# Designing a minibinder against a DUF3291 protein

The target is a DUF3291 domain-containing protein from Catenulispora, possibly a single domain of it.

Target sequence: MDTPDALLGPFEGFHLAQVNIGRLVAPLGDPAIEDFTKNLSRVNDQGRDMPGFVWLLEGSDPEMGATDIAWPGDPEMFVNLTVWDSVGALRAFAFSGEHRTLLARRKEFFHKLPEAAATMWWVPAGTVPTVQEAHDRLAHFREHGPTPHAFFFQRLFAPEG

Its site combines hydrophobic side chains (Phe95, Leu103, Phe152) with basic ones (Arg100, Arg106, Lys107, Lys112), bordered by the N-terminus and the loop carrying Gln154. The binder is a helical protein of 89 residues.

Starting binder: MSEKEKYKRQLAQLYIQQKKEGKELSEEVVEEFASLFKKILGKEFEGLVEFVFDNSNGELTAEDIENFIVLMVSTLFDKEELKKYEEEQ

Predicted starting complex, target first:
């Protein structure tokens, strides 16, 4: 019943990329999603301060995160794309503090999607993933479920190379 | 000790006991974990469970549920806390 620490990483030469997408229940600036919008910059700052943080996708206004960056084929889809030195680092951020609270409240801000909205994968250290790569990884995860190419918290994998 | 701290101790004791036994978790044990997680996290627990299940592709297996329990324990306790509880048993 115990996941080996070795699957959490870090793995020499690799970082962990993670994408999550969502369709806001209201336009940016609408009071209905104000708790999401007003906290976006602060939560991103908290992520940047975590041990093991590497990089996050930002649009032209860091206060608004990546809200002006288009998801392939759906310009209204919100995208969050981050890189961490390990699954352990990402997990510590995602399920703690204010991010945990917002994660648990996500249905107040985002529609439920008909398919998986998040996945993670290993990249060579120093790699900055693109939104197109994230799109392709999520498509793989949606089609195949968890594999070493794209997976999620309940089924972890080591890097393949 | 606060009520939340009491439930965290009970959760750690349950987790350590199940880890020592090494068996697949019964439905009863899974429900016991869920009850403790809910007492510790309140409404946030149900939201986190939905997050994991909504992101599932296909059916969740018993293994996926066990891995989720390990995930939640690992985020609620640091390694030193669990080590202390292990030494008490």
């Amino acid at each position: 019943m115990d996941t080996p620490d070795a699957l959490l990483g870090p793995f020499e030469g690799f970082h962990l990329a993670q994408v999550n997408i969502g369709r806001l229940v209201a336009p940016l600036g609408d009071p209905a999603i104000e708790d999401f919008t007003k906290n976006l910059s602060r939560v991103n700052d908290q992520g940047r301060d975590m041990p093991g943080f590497v990089w996050l996708l930002e649009g032209s206004d860091p206060e608004m995160g990546a809200t002006d960056i288009a998801w392939p084929g759906d310009p209204e889809m919100f995208v969050n794309l981050t890189v961490w030195d390990s699954v352990g680092a990402l997990r510590a951020f995602a399920f703690s503090g204010e991010h945990r609270t917002l994660l648990a409240r996500r249905k107040e801000f985002f529609h439920k999607l008909p398919e998986a909205a998040a996945t993670m994968w290993w990249v060579p250290a120093g790699t900055v993933p693109t939104v197109q790569e994230a799109h392709d990884r999520l498509a793989h995860f949606r089609e195949h479920g968890p594999t070493p190419h794209a997976f999620f918290f309940q089924r972890l994998f080591a890097p393949e190379g | 000790m606060s009520e939340k701290e009491k439930y965290k101790r009970q959760l750690a004791q349950l987790y350590i006991q199940q880890k020592k036994e090494g068996k697949e978790l019964s439905e009863e044990v899974v429900e016991e974990f869920a009850s403790l997680f809910k007492k510790i996290l309140g409404k946030e627990f149900e939201g986190l469970v939905e997050f994991v299940f909504d992101n599932s592709n296909g059916e969740l297996t018993a293994e996926d549920i066990e891995n989720f329990i390990v995930l939640m324990v690992s985020t609620l306790f640091d390694k030193e806390e669990l080590k202390k509880y292990e030494e008490e048993q």

All structures and binding outcomes here come from computation, not measurement. Each round modifies the best design so far, called the reference. Substituted residues belong to the binder, and the partners they touch belong to the target.

## The basic patch and hydrophobic center

Round 1 is Y15N/E44Q/D54K. Tyr15 rests on Met1, Glu44 pairs with Arg100 and hydrogen-bonds to Thr101, and Asp54 forms salt bridges with Arg106, Lys107 and Lys112. The predicted result is a large loss in affinity, so the reference stands. No reliable pose emerges. Removing acids and placing lysine among positive charges is a plausible cause.

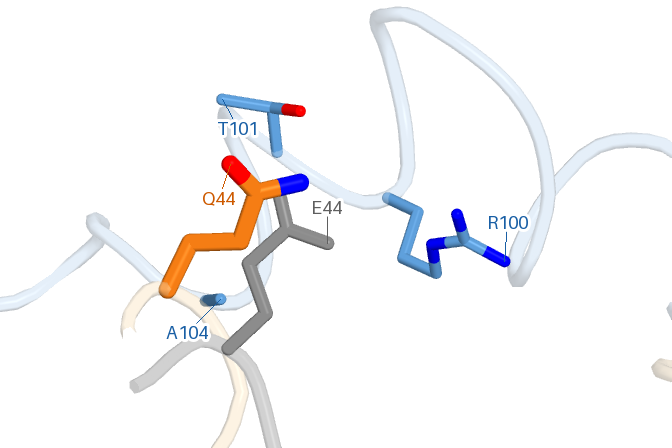
E44Q laid onto the earlier pose by the target's Arg100, Thr101 and Ala104, with the old side chain gray, the new orange and target residues blue. In every panel, a dashed line is a polar contact in that particular model; the text follows the consensus of the predictions, so the two can differ.

Round 2 is Q18I/N55Y/D64H. Gln18 grazes Met1, while Asp64 touches Gln154 and pairs with Arg155. Asn55 lies against Phe152 and hydrogen-bonds to the backbone of Ala117 and Ala118. Predicted binding goes down, and the variant is dropped. Ile18 reaches Met1 and His64 loses the salt bridge. Tyr55 shifts toward Lys112 and Leu113 without the backbone hydrogen bonds, suggesting that a large ring cannot replace the small amide.

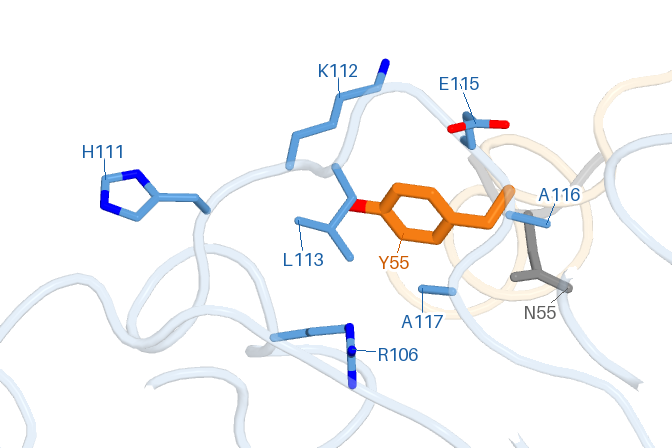
N55Y with the target's Arg106, Lys112, Leu113, Ala116 and Ala117.

Round 3 is Y15D/F51V/V70S. Tyr15 and Val70 touch Met1, and Phe51 sits among Phe95, Leu103, Arg106 and Phe152. Afterward, the binder is predicted to hold about as tightly as the reference, which stays. Asp15 only brushes Met1, Ser70 meets Thr3 and Pro4, and Val51 keeps every partner but Phe95. Position 51 apparently need not be aromatic.

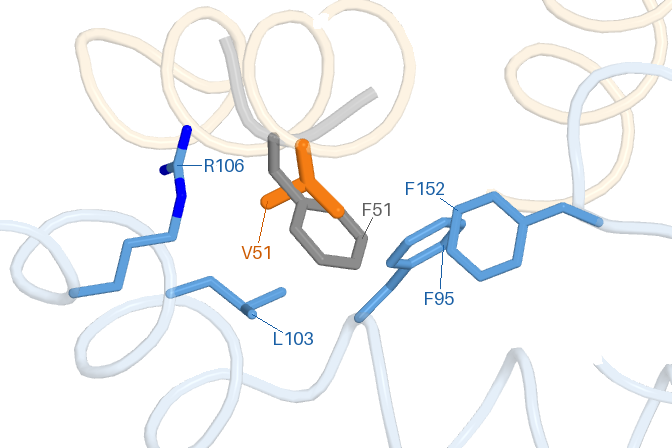
F51V among the target's Phe95, Leu103, Arg106 and Phe152.

## Helix 4 and the Gln154 loop

Round 4 is E24L/D64E/S74H. Glu24 has no steady partner, Asp64 contacts Gln154 and Arg155, and Ser74 just reaches Arg91. My read is a probable gain in predicted affinity, and this becomes the reference. Leu24 stays off the target, and Glu64 keeps Gln154 but loses the salt bridge, which thus seems dispensable. The larger His74 settles against Arg91 and may supply the gain, though it is not tested alone.

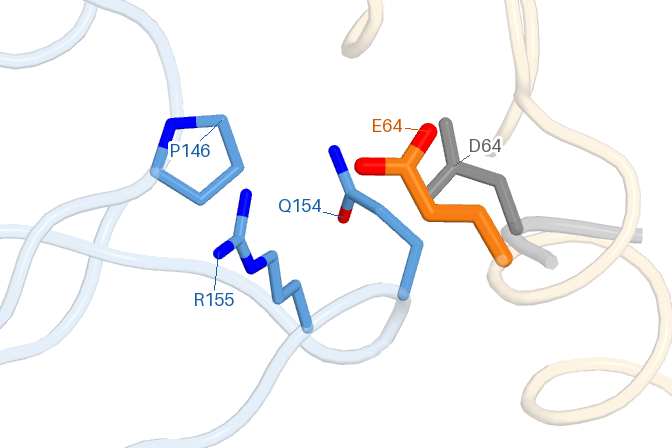
D64E near the target's Pro146, Gln154 and Arg155.

Round 5 is Q18L/E66M/N67S. Gln18 grazes Met1, Glu66 leans on it, and Asn67 lies against Gln154, hydrogen-bonding to its backbone. Modelled binding goes down, so the reference stands. Leu18 and Met66 meet Met1 much as before, but the binder's Tyr15 and Leu25 leave it. Ser67 hardly reaches Gln154, so it may be too small to fill this space.

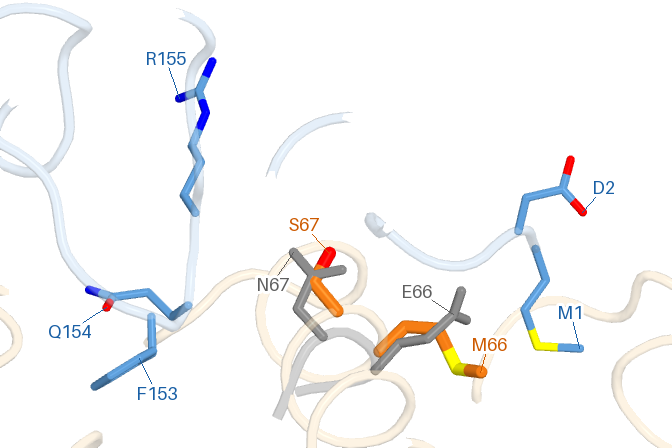
N67S and E66M with the target's Met1, Asp2, Phe153, Gln154 and Arg155.

## Along helix 3 and around Phe95

Round 6 is G22W/E44N/N55K. Gly22 brushes Met1, Glu44 engages Arg100, Thr101 and Ala104, and Asn55 bonds to the backbone of Ala117 and Ala118. The binder is now predicted to hold far more loosely, and the variant is discarded. With no dependable pose, we can only infer that losing the acid at 44 and the amide at 55 hurts. Tryptophan might also strain the binder's loop.

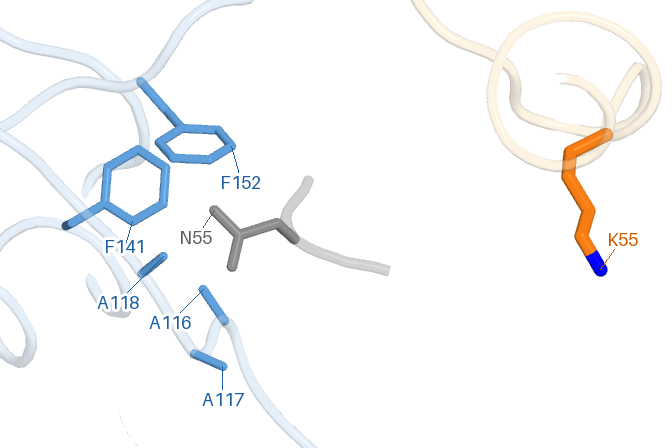
N55K laid onto the earlier pose by the target's Ala116, Ala117, Ala118, Phe141 and Phe152.

Round 7 is E44D/L71V. Glu44 pairs with Arg100 and bonds to Thr101, while Leu71 touches Arg91, Phe95 and Phe153. The prediction reads as a probable gain in affinity, and both substitutions carry forward. Asp44 keeps the polar interactions and also lies against Arg100, while Val71 gives up only Phe153. The binder's Leu41 now reaches Arg100, as its Tyr15 and Leu25 leave Met1. Shorter side chains may let the helices seat closer.

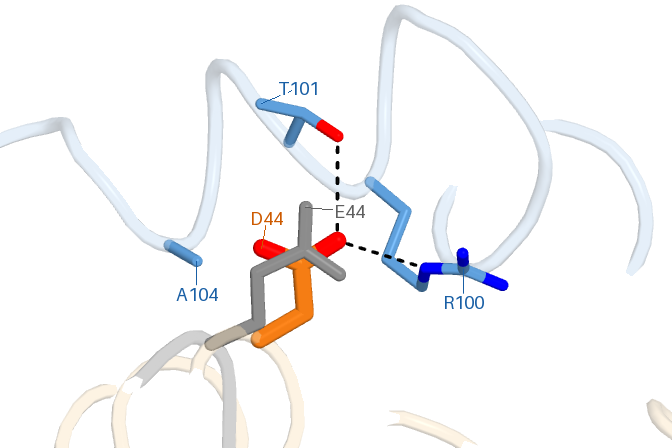
E44D with the target's Arg100, Thr101 and Ala104.

Round 8 is Y15F/F51M. Tyr15 now has no steady partner, and Phe51 contacts Leu103, Arg106 and Phe152. Predicted binding goes down, and the reference stays. Phe15 finds Met1, and Met51 trades Arg106 for Phe95. The binder's Leu41 also leaves Arg100, and its Asp44 loses the Thr101 hydrogen bond. Flexible methionine may support Arg106 poorly, though Phe15 could share the blame.

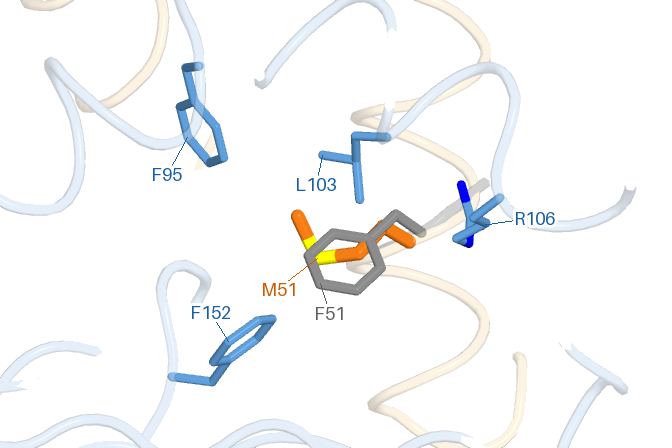
F51M among the target's Phe95, Leu103, Arg106 and Phe152.

## The approach to Gln154

Round 9 is S56A/A62P/N67T. Ser56 grazes Gln154, Ala62 has no steady partner, and Asn67 touches Pro4 and Gln154, bonding to the latter's backbone. Afterward, the binder is predicted to hold more tightly, making this the new reference. Ala56 and Pro62 add no contacts, although proline might stiffen the start of helix 4. Thr67 loses the hydrogen bond but keeps both neighbors and adds Leu156. Since serine lacks threonine's methyl group, packing may matter more here than that bond.

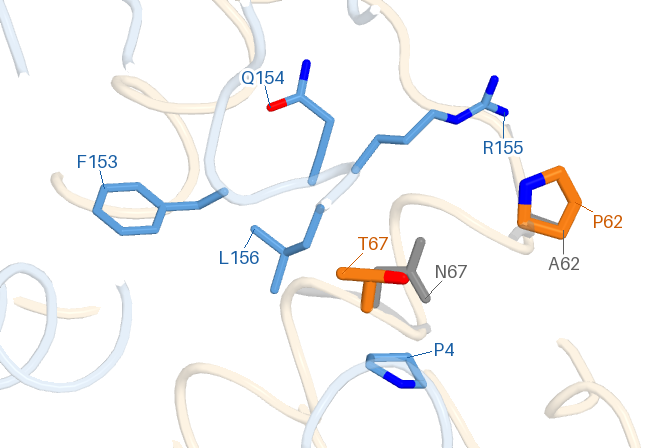
N67T and A62P with the target's Pro4, Phe153, Gln154, Arg155 and Leu156.

## The Leu103 pocket and its surroundings

Round 10 is L41F/F51Y/E66H. Leu41 rests on Arg100, Phe51 meets Leu103, Arg106 and Phe152, and Glu66 has no steady partner. My read is probably no real difference in predicted affinity, so the reference remains. Phe41 and Tyr51 keep the same partners, and His66 finds none. The pocket seems to accept a hydroxyl without rewarding it.

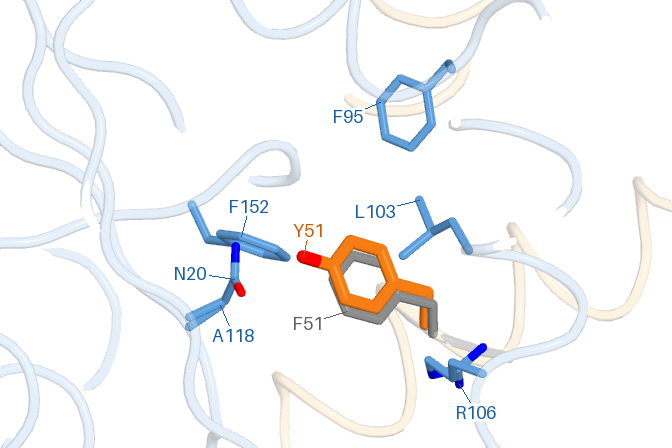
F51Y with the target's Asn20, Phe95, Leu103, Arg106, Ala118 and Phe152.

Round 11 is L48I/F51Y. Leu48 contacts Phe95, Arg100 and Leu103, next to Phe51 in the pocket. Computed binding stays put, as does the reference. Ile48 loses Leu103 while Tyr51 adds Phe95. The binder's Asp44 loses its Thr101 hydrogen bond, and its Glu50 gains a salt bridge with Arg106. These small exchanges may cancel.

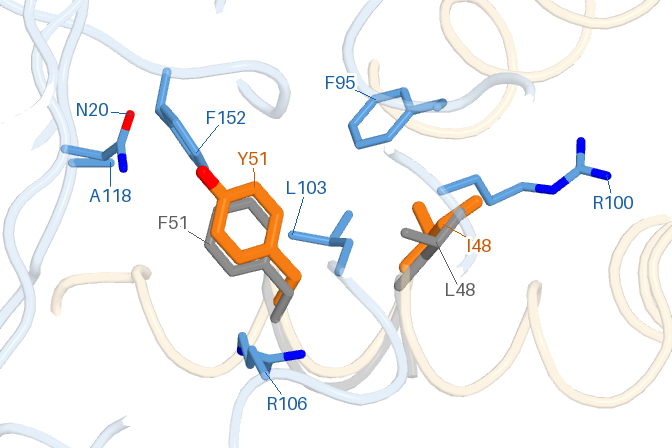
F51Y and L48I with the target's Phe95, Arg100, Leu103, Arg106 and Phe152.

Round 12 is D44G/F51W/V52F. Asp44 engages Arg100, Thr101 and Ala104, Phe51 sits against Leu103, Arg106 and Phe152, and Val52 skims Gln154. The binder is then predicted to hold far more loosely, and the reference stands. No pose can be trusted. Glycine removes the acid and may weaken the helix, while the larger rings could crowd the interface.

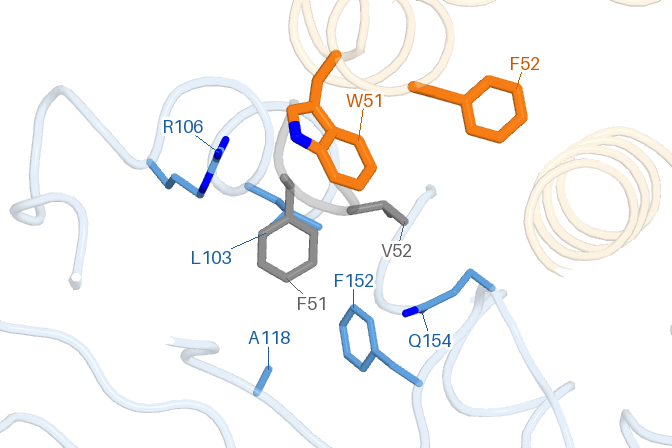
F51W and V52F laid onto the earlier pose by the target's Leu103, Arg106, Ala118, Phe152 and Gln154.

Round 13 is Q17K/K20R/L48I. Gln17 and Lys20 have no steady partners, and Leu48 touches Phe95, Arg100 and Leu103. The prediction suggests no real difference in affinity, so nothing carries forward. Lys17 and Arg20 stay clear of the target, and Ile48 again loses Leu103. Either leucine isomer seems adequate.

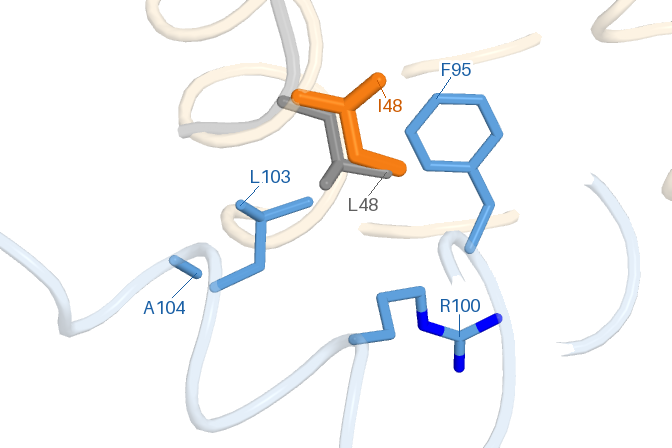
L48I with the target's Phe95, Arg100, Leu103 and Ala104.

## The interface rim and center

Round 14 is L25K/L41P/A56E. Leu25 has no steady partner, Leu41 rests on Arg100, and Ala56 grazes Gln154. Predicted binding drops sharply, and the variant is set aside. The model offers no credible pose, so contacts cannot explain the loss. Proline may disrupt helix 2, or the new charges may disturb the binder's own packing.

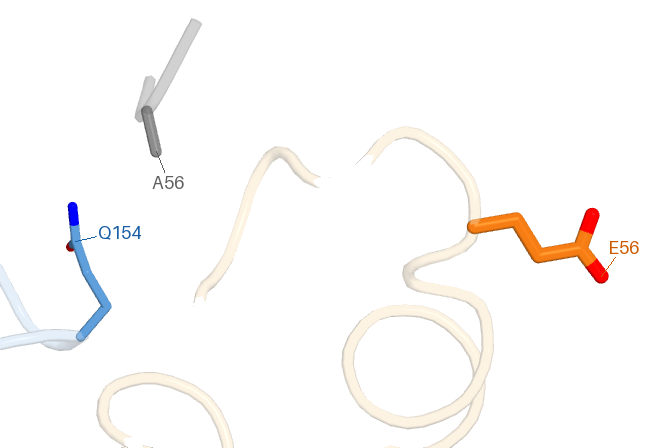
A56E laid onto the earlier pose beside the target's Gln154.

Round 15 is Q17K/F51Y. Gln17 is off the interface, and Phe51 contacts Leu103, Arg106 and Phe152. Afterward, the binder is predicted to hold about as tightly as the reference, which is kept. Lys17 has no steady partner and Tyr51 adds Phe95, again suggesting that tyrosine and phenylalanine are interchangeable here.

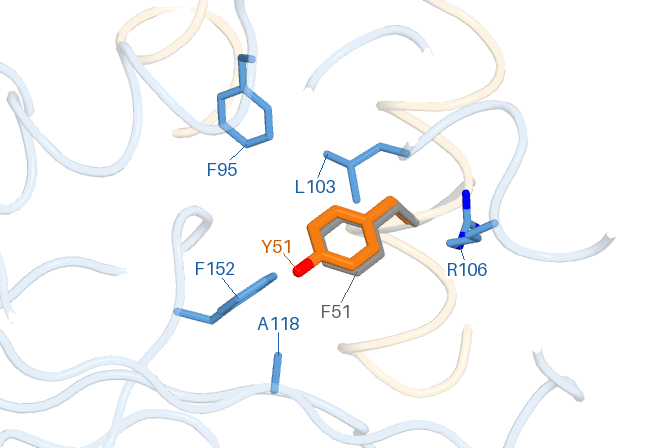
F51Y among the target's Phe95, Leu103, Arg106, Ala118 and Phe152.

## What this target wants

The best design is the round 9 reference, carrying E24L/E44D/S56A/A62P/D64E/N67T/L71V/S74H. It has a confidently modelled interface and is predicted to bind far better than the start.

Final binder: MSEKEKYKRQLAQLYIQQKKEGKLLSEEVVEEFASLFKKILGKDFEGLVEFVFDNANGELTPEEIETFIVVMVHTLFDKEELKKYEEEQ

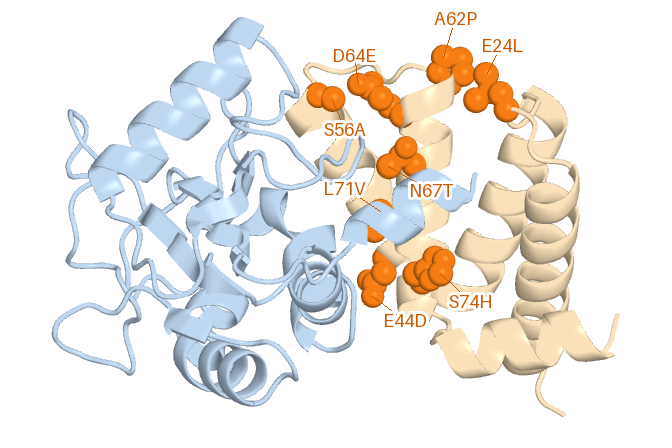
The final complex, with the target pale blue, the binder pale orange and side chains that differ from the start as orange spheres.

Because substitutions came in groups, lessons about single positions remain inferences. On binder helix 3, the predictions favor acids facing the basic patch: Asp44 at the target's Arg100, Glu50 at Lys107, and Asp54 among Arg106, Lys107 and Lys112. They also favor the small amide of binder Asn55 against the target's Ala117 and Ala118 backbone. The hydrophobic center accepts leucine or isoleucine at binder position 48, and phenylalanine, tyrosine or, in the starting design, valine at 51.

On helix 4, the predictions favor compact, branched side chains, with binder Thr67 by the target's Gln154 and Leu156 and binder Val71 on Arg91 and Phe95. The binder's His74 extends the interface across the target's Asp5, Leu8 and Arg91, while contact with Met1 appears dispensable.

The predictions argue against removing the acid at binder position 44, reversing the charge at 54, or replacing Asn55 with a larger residue. Methionine or tryptophan at 51, serine at 67 and proline at 41 also appear only in designs predicted to bind more weakly.